# Minibinder design against a nuclear transport factor 2 family protein

Target, a nuclear transport factor 2 family protein from Actinomycetota (possibly one domain): MTEEHPNAALVRRLFAAFGRDPKVIAAALSRDVVWRVPGNTAMSGEYRGPLDVVAFLRRTGTETEGTYRSSLHTVLADDDWAVAIYRAMGTRNGIDLDVDQALVMRISDGRITEVTAVPLDSSFDAFWA

Starting minibinder, 71 residues: DEEDEEEEAEEMDEAYRLVFRILRRFLKRALRSGASNSYIQKIRKLIQIFMKGYKKFLKEFEEEEEEEEEQ

Modelled complex:
Amino acid sequence: MTEEHPNAALVRRLFAAFGRDPKVIAAALSRDVVWRVPGNTAMSGEYRGPLDVVAFLRRTGTETEGTYRSSLHTVLADDDWAVAIYRAMGTRNGIDLDVDQALVMRISDGRITEVTAVPLDSSFDAFWA
Amino acid sequence: DEEDEEEEAEEMDEAYRLVFRILRRFLKRALRSGASNSYIQKIRKLIQIFMKGYKKFLKEFEEEEEEEEEQ
């Protein structure tokens, strides 16, 4: 018996698919999804549509030579929104990252329609510079 | 350029404002429904985490403005 909102379960499935199963990632996203990474880094910008989002997520792996990990810590959700806190770890250009990071997600009809990345520590931007 | 930096700073501020609105919505609903103290405390801790991150963002933006004024 699950007490968790279905949208929280969706987000857990999304995080479990990172670095493993791009089809599961794409299936979690609406066709018109927008994934926003604010800031002024190499990874900052808007990624539109599931293919662009999957390519962006794959780039986090290639930029870190396969060391980048996102470990989901906490998720809260209702019918329309989810907020996730996760531990972001990796090594890039000799710089190590180990900080908390967040995503805010809008969800409609069981698919994610908007994602906004929310840095919680300035080390995140320095890592992706 | 400076125009791109201002737009990105606004996007960061909007991102934090969005998460606070959503977390406060979650908290109000939890309080109205009589959710467990542990669930309510989880939401309150998340708000504190985001507030700490937002204060760091504001401090960094303030420092950037000071550097520009000195030049």

The site is a largely hydrophobic stretch of target strands, including L76, W81, V83, I85, V104 and V118. Acidic D78 and D80 border it, as do the target loops P38–N40 and P119–D121. Two binder helices lie against this surface.

Nothing here is measured in a lab: the structures are predicted, and each outcome is a model's judgement of the interface. Every mutant is made from, and compared with, the working design, meaning the best one so far.

## 1. V19->F and F26->R

This mutant underperforms the starting design in silico by a wide margin. In helix 1, V19 rests on target V83 and V104, while F26 covers target L76, A77, D78, W81 and V83. The mutant cannot be placed reliably. Crowding at 19 or charge against a hydrophobic patch at 26 could each be responsible.

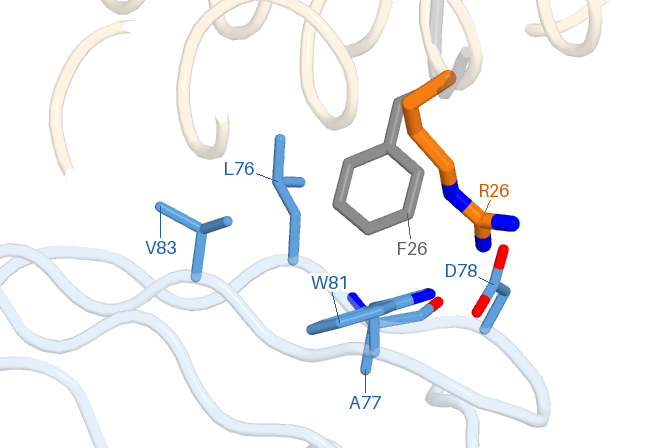
F26->R, overlaid on the earlier design's pose, with the old side chain gray, the new one orange and target L76, A77, D78, W81 and V83 blue. Each close-up shows one of several predicted models, with close polar atoms joined by dashes; the text follows the consensus of the predictions, so the two can differ.

## 2. F26->Y

The mutant heavily underperforms in silico. Tyrosine adds only a hydroxyl to the ring lying against target L76, W81 and V83, yet the binder's position becomes uncertain. The patch may have no room or hydrogen-bond partner for a polar tip.

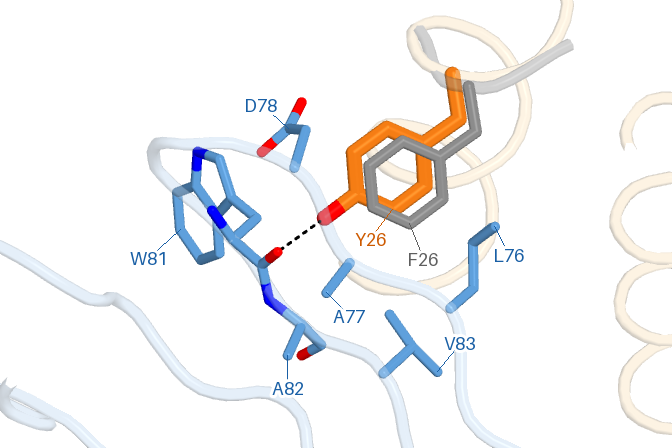
F26->Y beside target L76, D78, W81 and V83.

## 3. Y16->V and E60->S

In silico, this pair underperforms severely. Y16 in helix 1 touches target V118 and hydrogen-bonds to the backbone of target P119; E60 in helix 2 bonds to target S122. No dependable pose emerges for the mutant. Valine's side chain cannot hydrogen-bond, a plausible cause, though the serine may contribute.

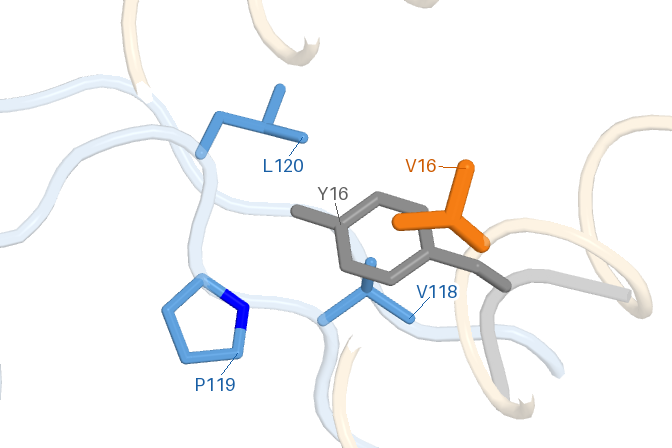
Y16->V beside target V118, P119 and L120.

## 4. G53->L and K56->R

These helix 2 replacements underperform in silico. Leucine reaches target L120, which glycine only grazes, but arginine drops the salt bridge from K56 to target D121. Binder Y16 also loses its backbone bond, I49 leaves target L120, and F50 leaves target V118. The added bulk may disturb how the binder sits along this loop.

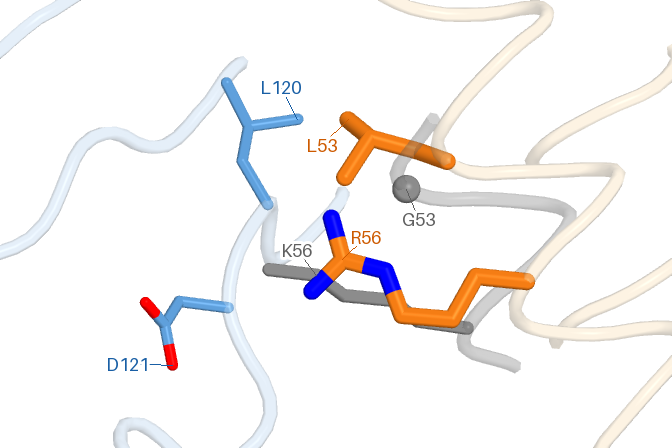
G53->L and K56->R with target L120 and D121.

## 5. Y16->H and F50->M

The mutant is level with the working design in silico and is not kept. Histidine preserves both the contact with target V118 and the bond to the P119 backbone, suggesting that another hydrogen-bonding ring can stand in for tyrosine. In helix 2, methionine retains target I85, A102 and L120 while giving up V83 and V118.

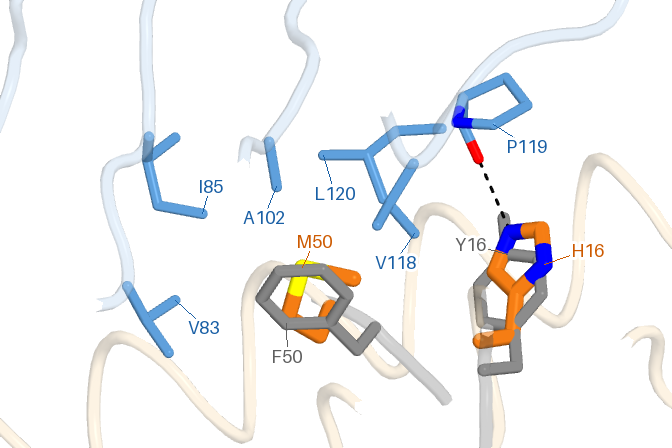
F50->M and Y16->H among target V83, I85, A102, V118, P119 and L120.

## 6. I22->K and R25->W

Together these underperform in silico by a long way. In helix 1, I22 lies on target W81 and V83; lysine keeps only W81, and binder L23 loses V83 too. Tryptophan trades the salt bridges from R25 to target D78 and D80 for a glancing contact with D78. Either charge on the hydrophobic surface or the missing bridges could explain the drop.

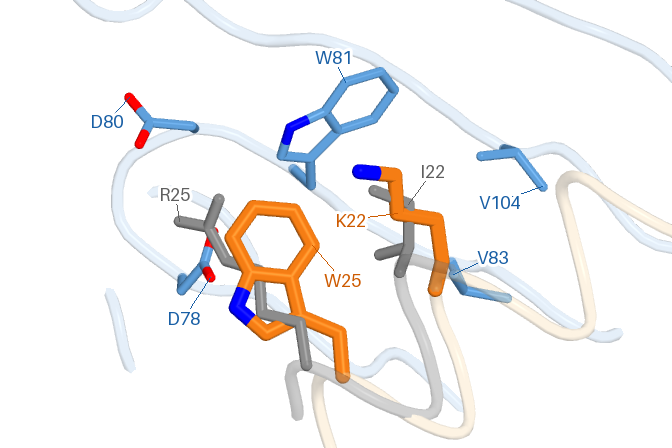
I22->K and R25->W near target D78, D80, W81, V83 and V104.

## 7. F26->M

This replacement outperforms in silico, and the mutant becomes the working design. Methionine stays on target L76, A77 and D78 but releases W81 and V83. Nearby, binder R29 gains a salt bridge to target D80, Y39 bonds to the target A77 backbone, and I43 meets target L76, although L18, I22 and L23 lose some packing. A flexible, nonpolar side chain may let both helices settle closer to this edge.

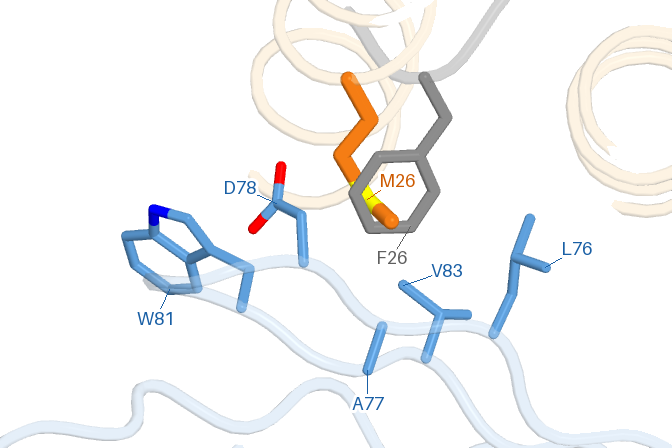
F26->M against target L76, A77, D78, W81 and V83.

## 8. E8->V and I22->V

The pair outperforms the working design in silico, and both are carried forward. E8, early in helix 1, touches target G39 but sits near the like charge of target D125. Valine removes that charge and lies against target G39 and N40. V22 adds target V104 to its W81 contact, while binder L18 and L23 regain target V104 and V83, respectively. Less repulsion and closer packing may both help.

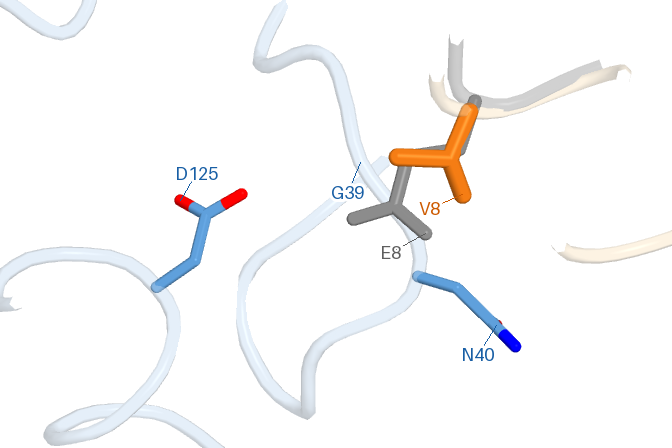
E8->V near target G39, N40 and D125.

## 9. S33->R

The result in silico is essentially unchanged, so S33 stays. Neither serine nor arginine makes a lasting target contact from this part of helix 1, which probably explains the indifference.

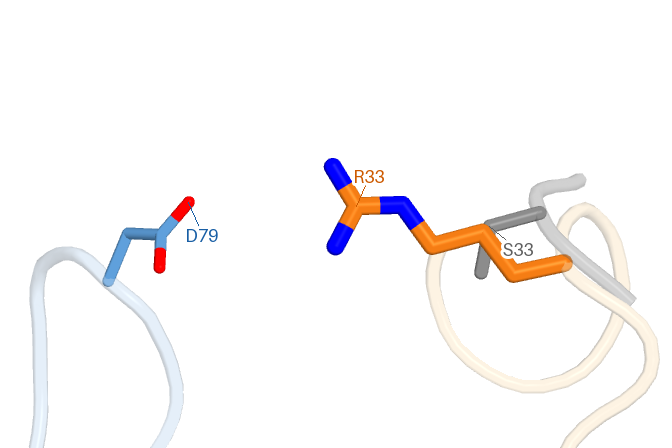
S33->R with target D79.

## 10. E60->K

This charge reversal roughly ties in silico and is not adopted. Glutamate hydrogen-bonds to target S122, whereas lysine only brushes it. That bond appears dispensable, which points toward Y16->V as the likelier problem in mutant 3.

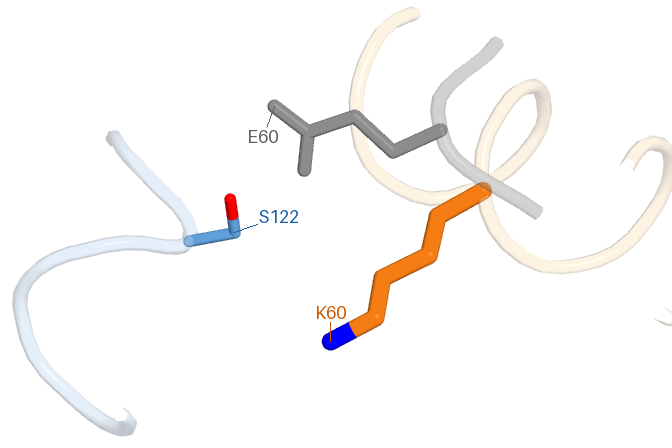
E60->K beside target S122.

## 11. M12->I and L46->V

In silico the mutant outperforms, and it takes over as the working design. I12 in helix 1 rests on target P119, as methionine does, and V46 in helix 2 keeps leucine's partners, target L76 and I85. The only new contact is between binder V19 and target V118. The contacts do little to explain the gain, and neither replacement can be credited alone.

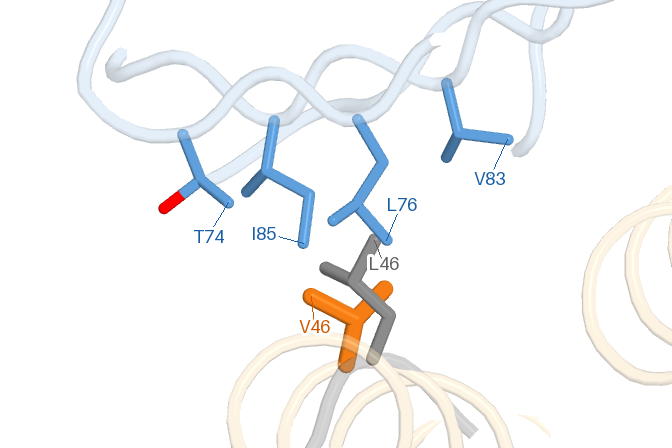
L46->V among target T74, L76, V83 and I85.

## 12. Y16->I and K56->I

This combination greatly underperforms in silico. I16 hardly reaches target V118 and lacks the bond to the P119 backbone. I56 forfeits lysine's salt bridge to target D121 and its bond to the L120 backbone. Binder Y54 picks up a bond to target P119, but apparently this cannot offset removing polar links from both helices to the same loop.

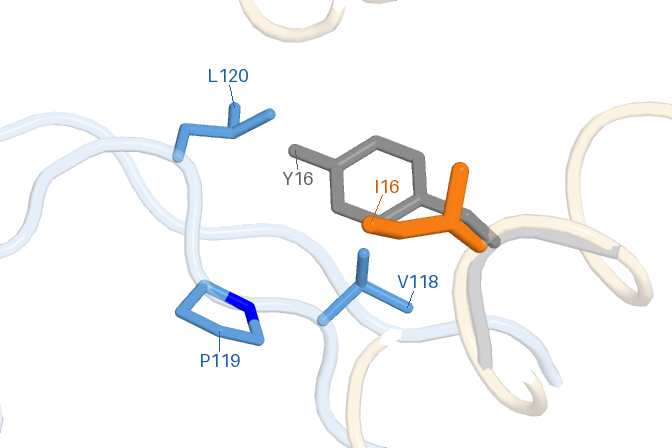
Y16->I next to target V118, P119 and L120.

## 13. E11->Q and M26->F

The mutant performs on a par in silico, leaving the working design as it is. Q11 in helix 1 keeps glutamate's contact with target P38 and its bond to the G39 backbone, so the charge seems unnecessary. Phenylalanine adds target V83, but the links from R29 to target D80 and Y39 to target A77 disappear. Packing gained may balance polar contacts lost.

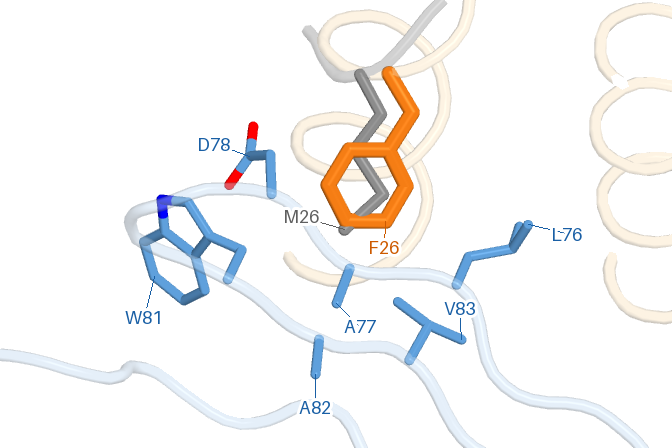
M26->F against target L76, A77, D78, W81, A82 and V83.

## 14. Y16->I and K42->W

The pair underperforms sharply in silico. I16 again lacks the backbone bond and only skims target V118 and P119. In helix 2, tryptophan keeps target L76, adds T74 and removes lysine's charge from beside target R12, but sacrifices a bond to the target V75 backbone. The recurring losses with branched aliphatic residues at 16 implicate that position, leaving the effect of W42 unresolved.

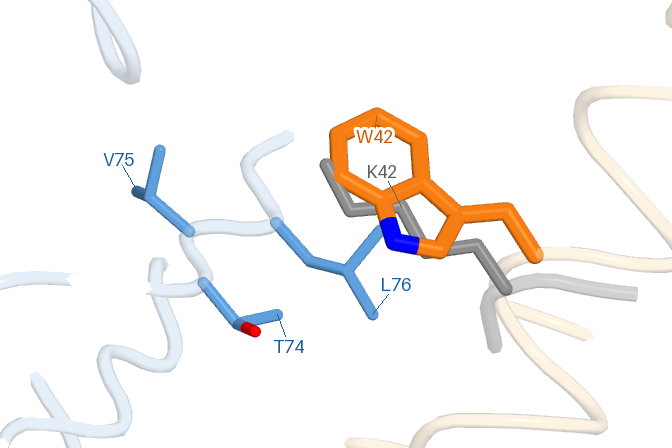
K42->W beside target T74, V75 and L76.

## 15. S33->R

On the current working design, this replacement is again neutral in silico and is left out. Position 33 has no stable target partner with either side chain. Binder Y39 slips off target L76 at no evident cost.

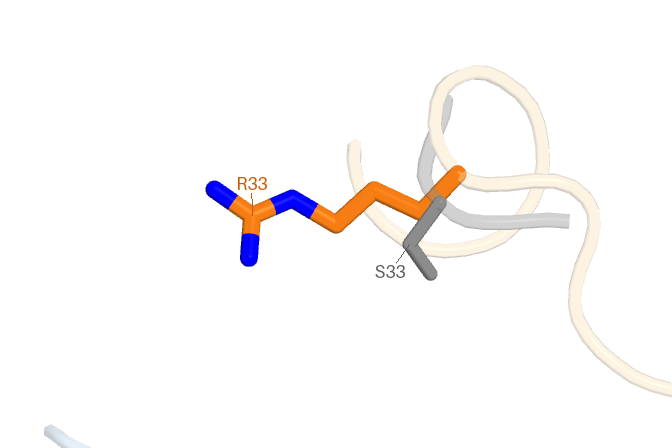
S33->R, with no target residue near enough to draw.

## 16. L18->Y and F50->L

In silico this mutant about matches the working design, which stays. Y18 in helix 1 retains target W81, V104 and T116 and adds a hydrogen bond to target E114. L50 keeps only target L120, losing V83, I85, A102 and V118. A gain at 18 may offset a loss at 50, or both may matter little.

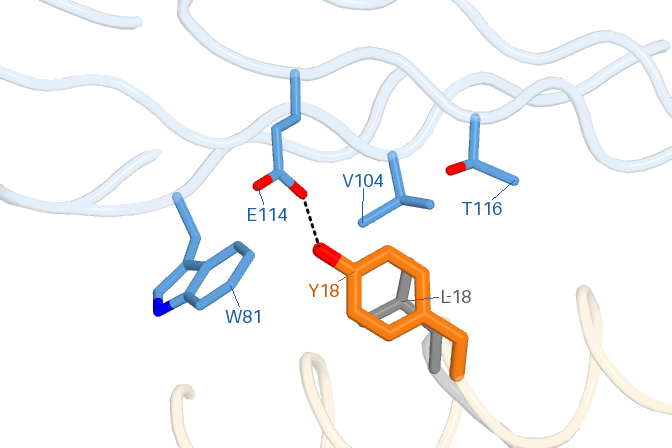
L18->Y among target W81, V104, E114 and T116.

## 17. F50->M and F57->W

These replacements make little difference in silico, and neither is retained. Methionine holds target A102, V118 and L120 but not V83 or I85. F57 in helix 2 lies along target P119 through S122, whereas tryptophan finds no consistent contact. Binder A15 and K42 gain packing on target V118 and T74, respectively, though the contacts do not clearly explain why the losses are tolerated.

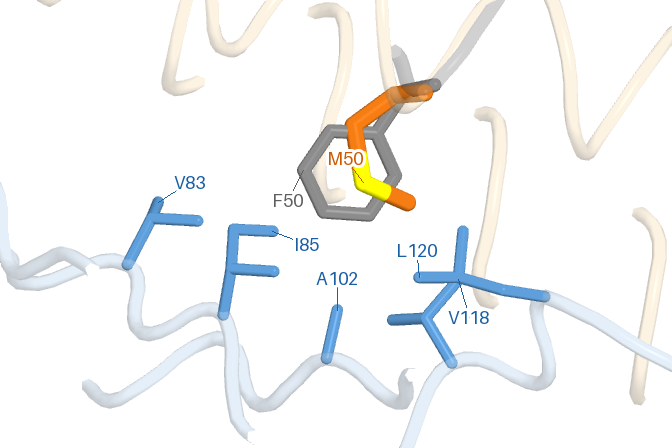
F50->M with target V83, I85, A102, V118 and L120.

## 18. R29->K and E60->M

The mutant comes out about even in silico and is set aside. K29 in helix 1 reproduces arginine's salt bridges to target D78 and D80, suggesting that either positive side chain serves. Methionine gives up the bond to target S122, which again looks optional.

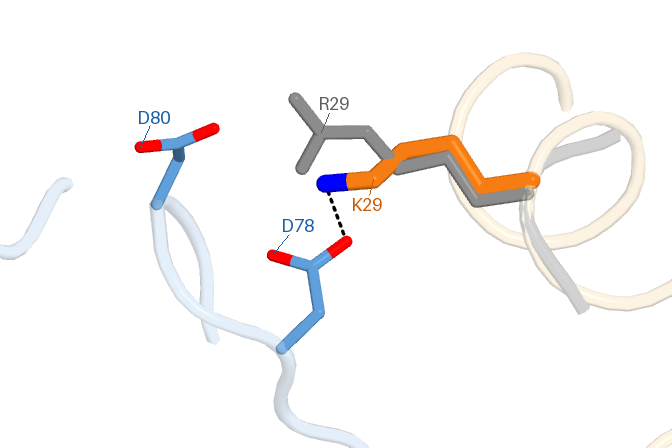
R29->K facing target D78 and D80.

## 19. R25->L and I43->V

Performance in silico holds steady, and the working design stands. Leucine loses the salt bridge to target D80 and scarcely meets W81, while V43 in helix 2 stays on target L76. Binder R29 may cover the acidic edge adequately alone. This makes I22->K the stronger suspect in mutant 6, although tryptophan at 25 could carry its own cost.

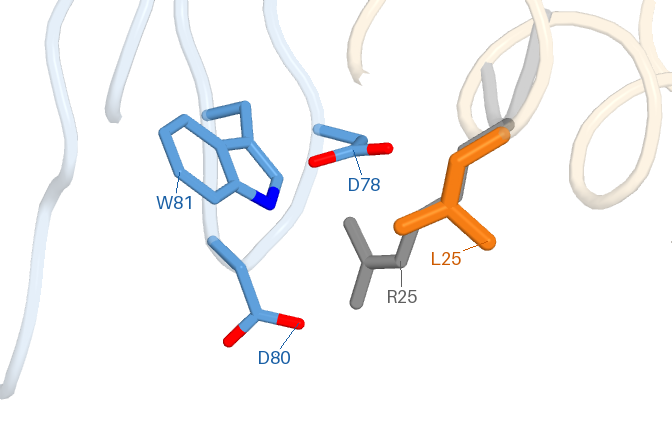
R25->L near target D78, D80 and W81.

## The final design and what the target wants

The best design overall is mutant 11: DEEDEEEVAEEIDEAYRLVFRVLRRMLKRALRSGASNSYIQKIRKVIQIFMKGYKKFLKEFEEEEEEEEEQ

It carries E8->V, M12->I, I22->V, F26->M and L46->V. It far outperforms the start in silico, and its interface is predicted with confidence.

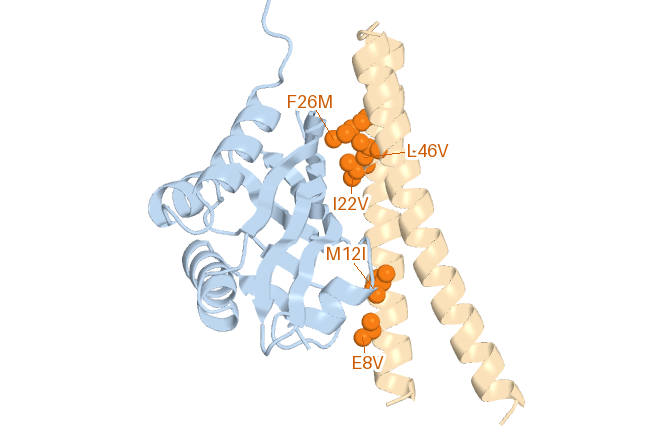
The final complex, with the target pale blue, the binder pale orange and side chains that differ from the start as orange spheres.

The predictions favor a nonpolar binder face across the target's strands. Binder L18, V19, V22 and L23 cover the patch around target W81, V83 and V104, while M26, Y39, I43 and V46 surround target L76. Position 26 is especially sensitive: methionine is favored and phenylalanine is workable. Compact hydrophobic residues at 8, 12, 22 and 46 do well, with the evidence coming from paired replacements. F50 spans target I85 and L120, but mutants with methionine or leucine there hold level.

At the rim, the predictions favor a ring at binder 16, tyrosine or histidine, that can bond to the target P119 backbone. They also support keeping arginine or lysine at 29, facing target D78 and D80, and lysine at 56, facing target D121. Binder positions 33 and 60 appear permissive.

The clearest thing to avoid is tyrosine at 26. Arginine at 26, phenylalanine at 19, valine or isoleucine at 16, lysine at 22, tryptophan at 25 or 42, leucine at 53 and loss of K56 all occur in mutants predicted to be worse, though none is tested alone.